User: What is the target, and where does the binder sit on it? These are the sequences.

Target: MAVVGASKIEALMRKAAGLDIEKSKVKEITDIVEKKLYDLLLIGERNANYNNREVIWESDIPLTKGFLESMKKFVKLEEEIAIEDVLNFLATMPPLKYPLEAELEKRLPEIVGTLIYILALLIKEIAPGERKPSVEDIQKAGKILDLTM

Starting binder: DEEISEAELKKQFKIYLAAANKVLAAVKAAGNDKAKKRALRKIYFEIWQDFLEILRKYDEDSPLAKKMALFFYLMRREVYAQ

Predicted starting complex, target first:
Amino acid sequence: MAVVGASKIEALMRKAAGLDIEKSKVKEITDIVEKKLYDLLLIGERNANYNNREVIWESDIPLTKGFLESMKKFVKLEEEIAIEDVLNFLATMPPLKYPLEAELEKRLPEIVGTLIYILALLIKEIAPGERKPSVEDIQKAGKILDLTM
Amino acid sequence: DEEISEAELKKQFKIYLAAANKVLAAVKAAGNDKAKKRALRKIYFEIWQDFLEILRKYDEDSPLAKKMALFFYLMRREVYAQ
Repeated sequence: MAVVGASKIEALMRKAAGLDIEKSKVKEITDIVEKKLYDLLLIGERNANYNNREVIWESDIPLTKGFLESMKKFVKLEEEIAIEDVLNFLATMPPLKYPLEAELEKRLPEIVGTLIYILALLIKEIAPGERKPSVEDIQKAGKILDLTM
Repeated sequence: DEEISEAELKKQFKIYLAAANKVLAAVKAAGNDKAKKRALRKIYFEIWQDFLEILRKYDEDSPLAKKMALFFYLMRREVYAQ
């Protein structure tokens, strides 16, 4: 159901930013990540369509230099996200017009993990010194994420 | 907006899957005809969208509904690989 399991969210938030995310707040984080992932893929669909392609390539996804650098930092945390969870999530969303290219699809766990990593850092900046951030802090981080990418 | 039974969902799944398989067979048979393949892939997309609307009339969160949704998601790979 969720794009990432609750225990993985808790582990990533702790490793990335020292955050102790209560189980009751995990859904807030997954909702932000799920929406952002799908929105990025919709941009990819639009770019593929504009370029007369019937397959969405990684180059169609607006992954900035800063995002790619964060991805390297996420990978160093050695927290693997199950591709099955990501695909199950996408299968329940309104279908994209085109399939994802095979290598892009394989990178979806890394993209999801990087979104969580960035969100953790944003929460830390919004509520510095707070080990257990509020729902409001999480929501503010999600809004900043939407504004910056 | 009307809800459907599990029996009705299974019936609709079989109908939509049969239609999707005909499209896949047609894509395989199209050879190098890129325009025909593009048109057939659009038909697949429409079949899939229509089936997902039927899933909304059933419990989308049920394991059965999720398995059916995933089936169409993965089948698209095959339709576009041809």

Model: The target is a bacterial protein of the DUF1931 family. The site combines a helical patch around Leu87 to Thr92, a proline-rich loop from Met93 to Leu100, the acidic Glu54 and Glu105, and Met1. The 82-residue minibinder faces it with its second and third helices. All structures and binding outcomes here are computed predictions, not assay measurements.

User: Each step alters the best binder so far, the incumbent. Should R76F bind worse than the starting design?

Model: No, it should bind about the same, so the start remains the incumbent. The binder's Arg76, in helix 3, lies against target Tyr98 and Pro99 and hydrogen-bonds to the Leu96 backbone. Phenylalanine gives up that bond but covers the same two rings, which may compensate.

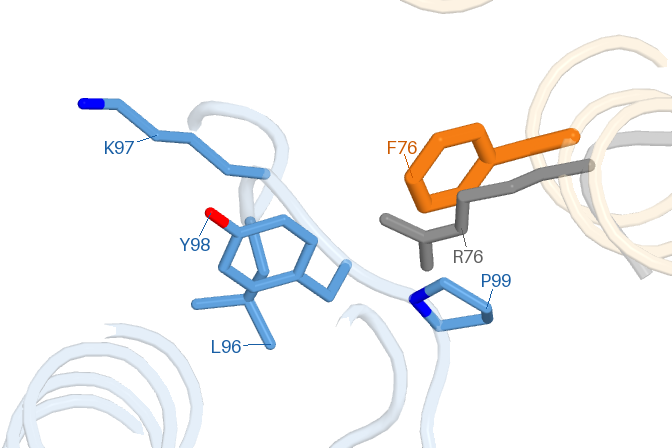
R76F beside target Leu96 to Pro99, with the old side chain gray, the new one orange and target residues blue. Throughout, dashed lines are the polar contacts of just the one model drawn; the text goes by what most predictions agree on, which may be fewer bonds.

User: What consequence does F45V have for binding?

Model: Predicted binding becomes much stronger, and this variant is the new incumbent. In helix 2, Phe45 presses against target Pro95, Leu96 and Lys97, whereas valine only grazes them. Since less contact does better, the large ring may have been crowding the loop.

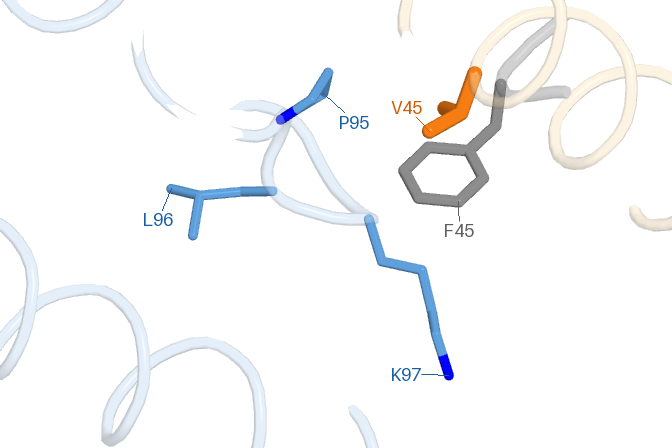
F45V with target Pro95, Leu96 and Lys97.

User: Would R38N be a gain or a loss?

Model: A predicted loss. The binder's Arg38, in helix 2, forms a salt bridge with target Glu54. Asparagine still touches Glu54 and hydrogen-bonds to it, but a neutral amide probably cannot replace the attraction between opposite charges.

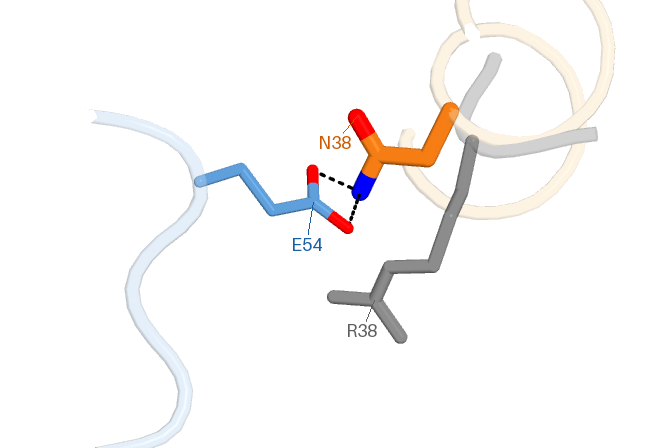
R38N with target Glu54.

User: Evaluate Q49V against the incumbent.

Model: It probably underperforms, so Gln49 stays. Both glutamine and valine rest against target Pro95 from helix 2, and the contacts leave the difference unexplained. One possibility is that valine, branched close to the backbone, suits this helical position less well.

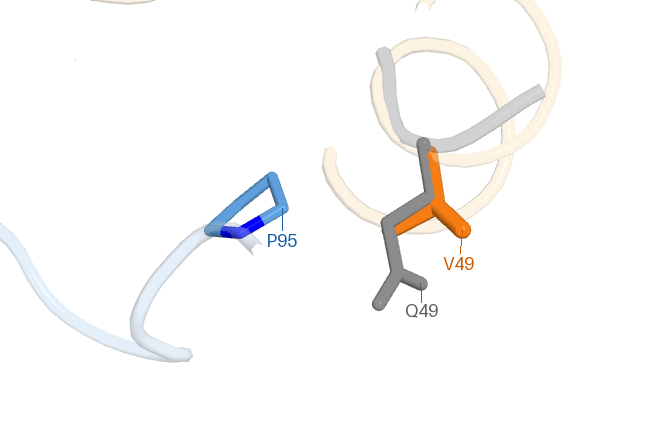
Q49V with target Pro95.

User: Judge K57R/R76K: does binding drop?

Model: Yes, it drops sharply in the prediction, and the binder has no reliable placement. Its Lys57, in helix 2, has no lasting target contact, while Arg76 engages the target loop. That makes position 76 the likelier cause, although the substitutions are not separated. Both preserve charge, which is evidently no guarantee.

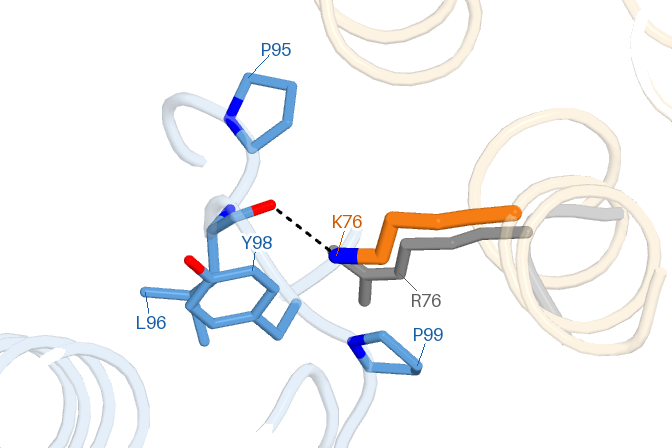
R76K with target Pro95, Leu96, Tyr98 and Pro99.

User: Should K10R bind worse than the incumbent?

Model: No, it is expected to bind about equally, and the incumbent stands. Position 10 is in the binder's first helix, where neither lysine nor arginine keeps in contact with the target.

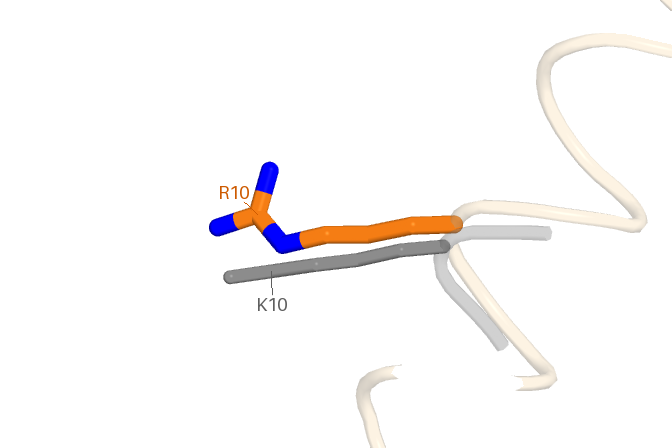
K10R, with no target residue near enough to draw.

User: What does R38V/Y73D do to binding?

Model: Predicted binding becomes far weaker, with no dependable bound arrangement. Valine removes the binder's Arg38 salt bridge to target Glu54. In helix 3, Tyr73 covers target Leu87, Leu90 and Ala91 and hydrogen-bonds to Glu105. Aspartate would put a negative charge by that nonpolar patch and its neighbouring acid, though either substitution could contribute.

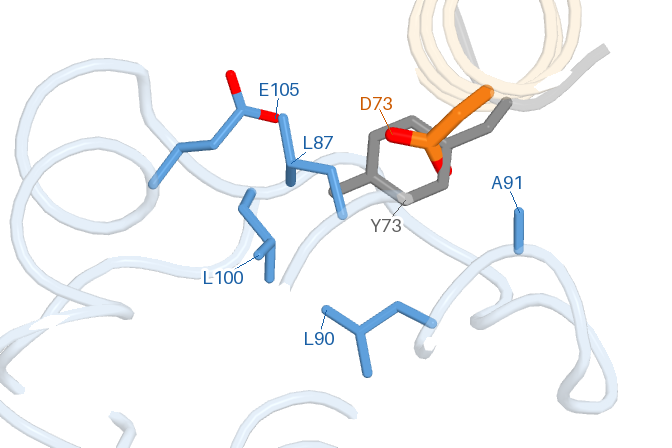
Y73D with target Leu87, Leu90, Ala91, Leu100 and Glu105.

User: Is E60D a gain or a loss?

Model: Neither, by prediction, so it is not kept. Glu60, in a binder loop, just brushes target Met1. The shorter aspartate keeps the charge and lets go of a contact that seems to matter little.

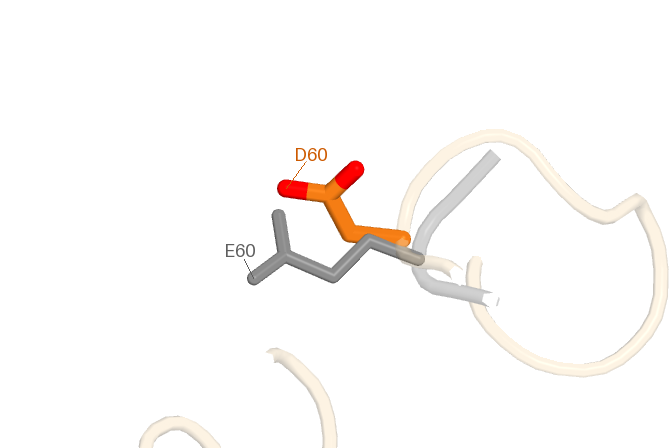
E60D, with no target residue close enough to show.

User: How does R76N/Y80D compare with the incumbent?

Model: It probably underperforms by a wide margin, and its position on the target is uncertain. The binder's Tyr80, in helix 3, touches target Glu54, Tyr98 and Pro99 and hydrogen-bonds to the Lys97 backbone, alongside Arg76. Shortening both side chains plausibly strips away their hold on the loop, and aspartate may also repel Glu54.

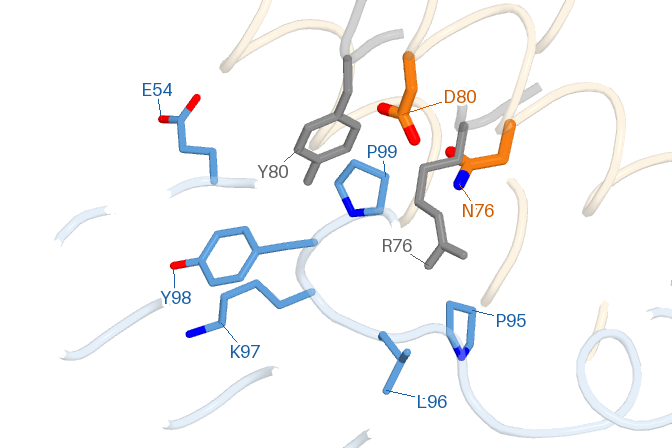
R76N/Y80D with target Glu54 and Pro95 to Pro99.

User: Does binding drop with R76Y?

Model: Yes, the prediction falls steeply. Tyrosine retains arginine's contacts with target Tyr98 and Pro99, and its backbone hydrogen bond goes to Lys97 instead of Leu96. These contacts do not account for so large a loss. Phenylalanine is tolerated here, but in the starting binder with Phe45, so the hydroxyl alone cannot be blamed.

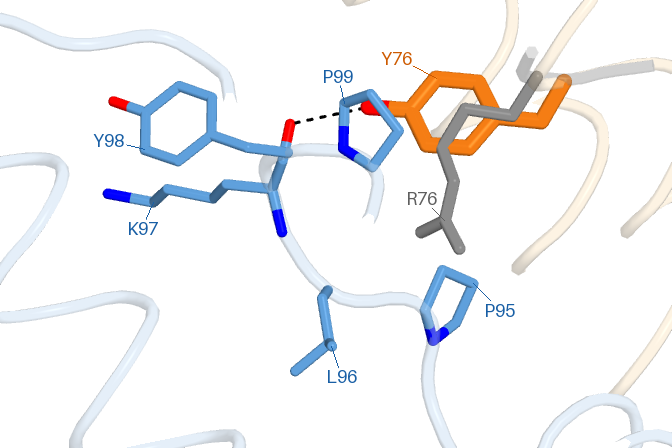
R76Y with target Pro95 to Pro99.

User: Should R38E/R76H bind worse than the incumbent?

Model: Yes, it is predicted to bind worse. Glutamate at binder position 38 replaces the salt bridge with a like charge near target Glu54. His76 still meets target Tyr98 and Pro99, but hydrogen-bonds to the Lys97 backbone in place of Leu96. Repulsion is a plausible cause, with histidine's share unresolved.

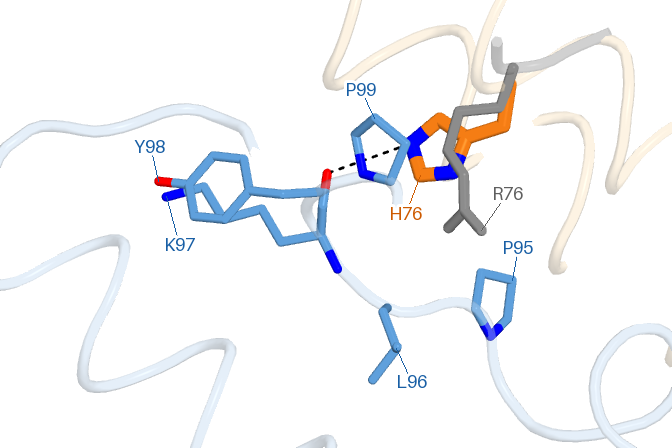
R76H with target Pro95 to Pro99.

User: What consequence does D1S have?

Model: Essentially none is predicted, and the incumbent is unchanged. The binder's first residue makes no sustained target contact as aspartate or serine, so removing this charge appears immaterial.

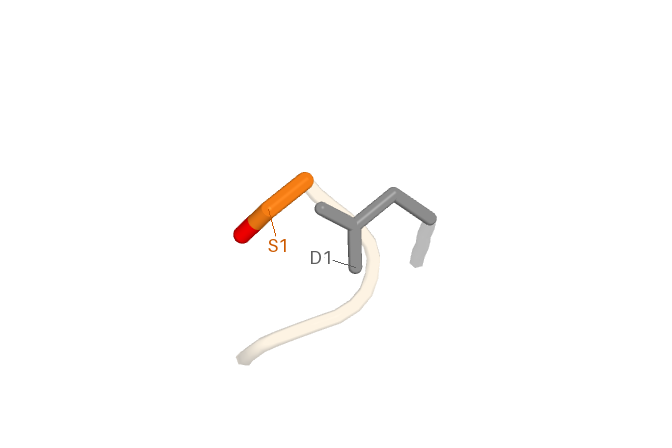
D1S, with no target residue within drawing range.

User: Would W48Y be a gain or a loss?

Model: A predicted gain, and it joins Val45 in the new incumbent. Like tryptophan, tyrosine leans on target Pro95 from helix 2, but it adds a hydrogen bond to the Ala91 backbone. The binder's Leu52 also reaches target Thr92, and its Lys66 bonds to the Met1 backbone. A slimmer ring with a hydroxyl may let the surfaces settle closer.

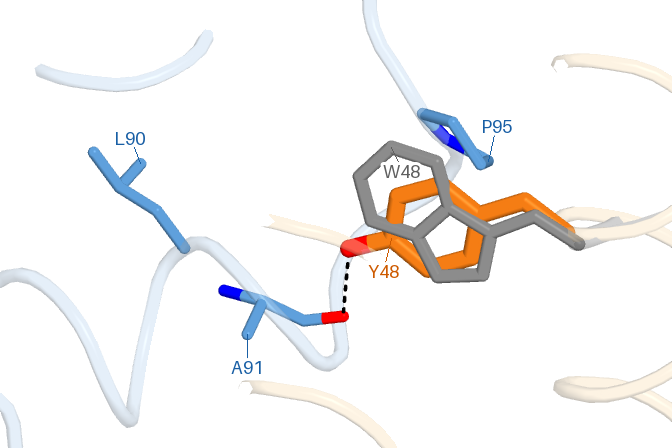
W48Y with target Leu90, Ala91 and Pro95.

User: Evaluate R38E on its own.

Model: It probably underperforms the incumbent. Here the binder's Arg38 touches target Glu54 without a salt bridge, and glutamate brings two negative charges together. The bond from binder Lys66 to target Met1 also disappears. With the asparagine result, this suggests a preference for positive charge near Glu54.

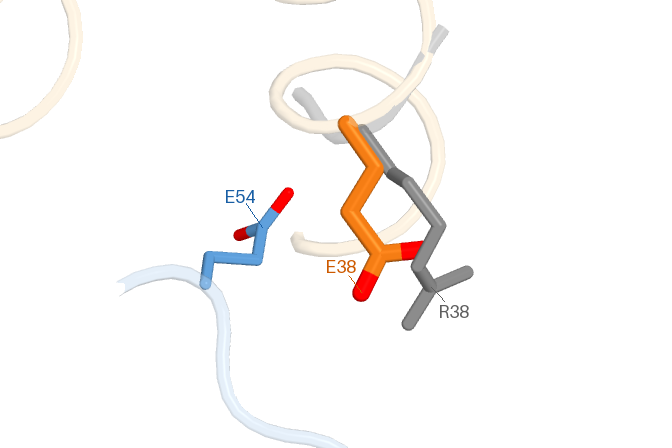
R38E with target Glu54.

User: Judge L52S/L70V: does binding drop?

Model: Yes, modelled binding drops heavily. In helix 2, Ser52 keeps leucine's contact with target Pro95 but loses Thr92. In helix 3, Val70 keeps target Ala91 but trades Leu87 for Asn88. The backbone hydrogen bonds made by binder Tyr48 and Lys66 vanish too. Together, the smaller side chains seem to loosen the nonpolar fit.

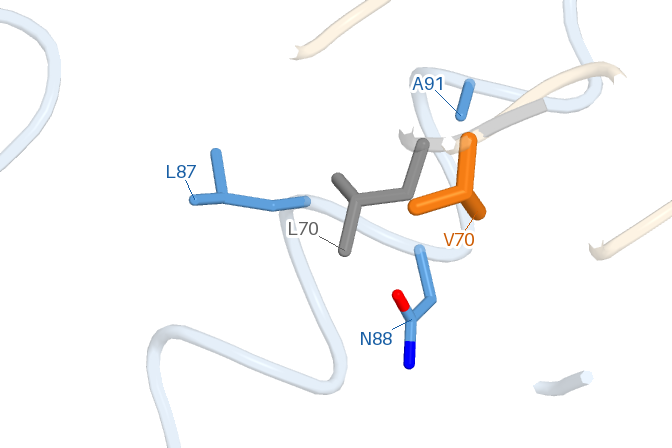
L70V with target Leu87, Asn88 and Ala91.

User: Should Y80L bind worse than the incumbent?

Model: Yes, much worse in the prediction. Leucine touches only target Pro99, losing tyrosine's contacts with Glu54 and Tyr98 and its hydrogen bond to the Lys97 backbone. Binder Arg76 picks up a bond to that backbone and Tyr73 leans against target Glu105, while binder Lys66 loses its Met1 bond. Position 80 seems to need the ring's reach, its hydroxyl or both.

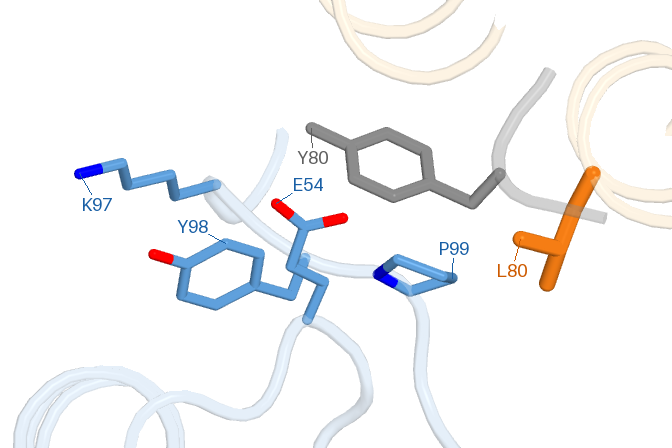
Y80L with target Glu54, Lys97, Tyr98 and Pro99.

User: What does Y48W/R76N do to binding?

Model: It is predicted to become far weaker. Restoring Trp48 undoes an earlier gain, keeping target Pro95 but losing the Ala91 bond. Asn76 only skims target Pro99, without arginine's Leu96 bond or Tyr98 contact. Binder Leu52, Lys66 and Tyr80 also shed contacts, so both the helical patch and the loop appear less well held.

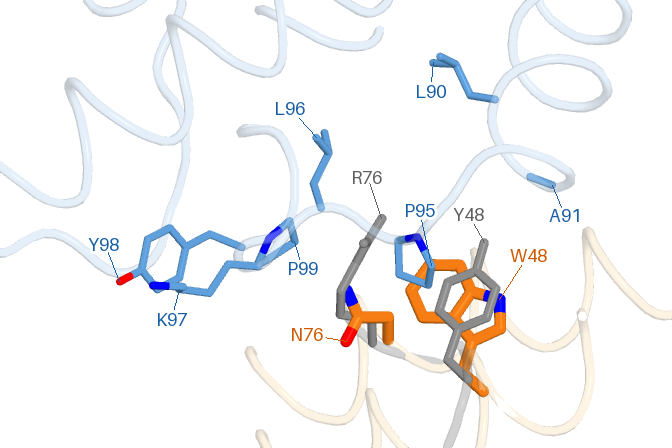
Y48W/R76N with target Leu90, Ala91 and Pro95 to Pro99.

User: Is L55V/K66V a gain or a loss?

Model: A predicted gain, and both substitutions enter the incumbent. In helix 3, Val66 gives up lysine's hydrogen bond to target Met1, but still touches that residue and adds Asn88 and Thr92. Binder Asp61 now bonds to the Met1 backbone. Position 55, in helix 2, has no lasting target contact either way. The wider contact at 66 is a plausible explanation, but neither substitution is tested alone.

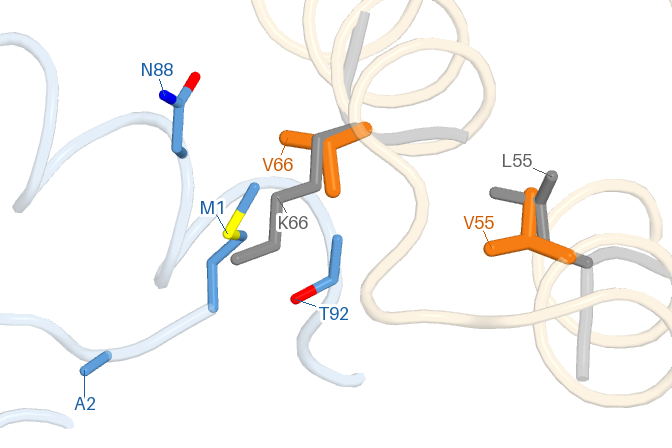
L55V/K66V with target Met1, Ala2, Asn88 and Thr92.

User: Evaluate Y73L against the incumbent.

Model: It probably underperforms, so Tyr73 remains. Leucine holds only target Ala91, losing Leu87, Leu90 and the hydrogen bond to Glu105. Tyrosine apparently serves both parts of this site, with its ring on the nonpolar patch and its hydroxyl at the acid.

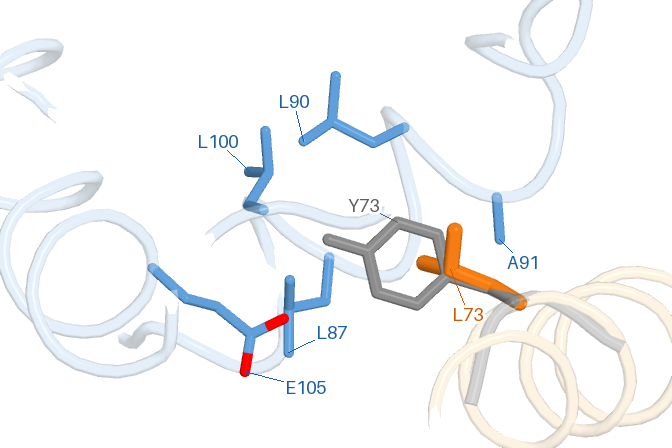
Y73L with target Leu87, Leu90, Ala91, Leu100 and Glu105.

User: Which design is best overall?

Model: The one carrying F45V/W48Y/L55V/K66V. It is predicted to bind far better than the start, with a confidently modelled interface.

Its sequence is: DEEISEAELKKQFKIYLAAANKVLAAVKAAGNDKAKKRALRKIYVEIYQDFLEIVRKYDEDSPLAVKMALFFYLMRREVYAQ

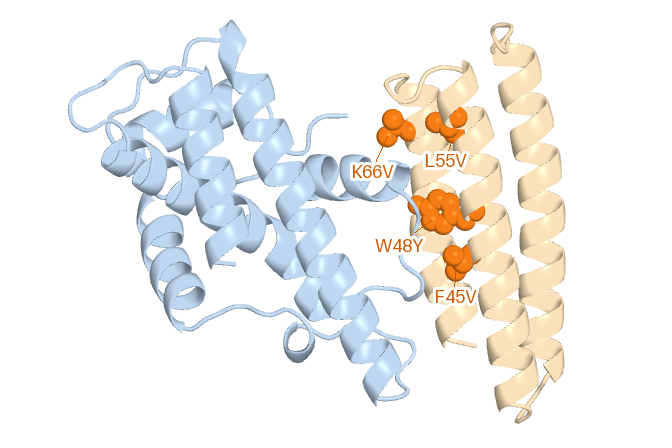
The final complex, with the target pale blue, the binder pale orange and side chains that differ from the start as orange spheres.

User: What does this target want from a binder?

Model: The predictions favor tyrosines that combine ring contact with a hydrogen bond: binder Tyr48 to the target's Ala91 backbone, Tyr73 to Glu105 and Tyr80 to the Lys97 backbone. Along the target loop, they favor a small residue at binder position 45, glutamine at 49 and arginine at 76, where only phenylalanine keeps pace, and that in the starting design.

Nonpolar binder residues Leu52, Val66, Ala69 and Leu70 cover the helical patch, though none is tested singly. Positive charge suits the target's acids: Arg38 is preferred near Glu54, and the unaltered Arg41 and Arg77 form salt bridges with Glu54 and Glu105 respectively.

The predictions argue against a bulky ring at 45, acidic residues facing those glutamates, leucine at 73 or 80, tyrosine at 76, and shrinking 52 and 70 together.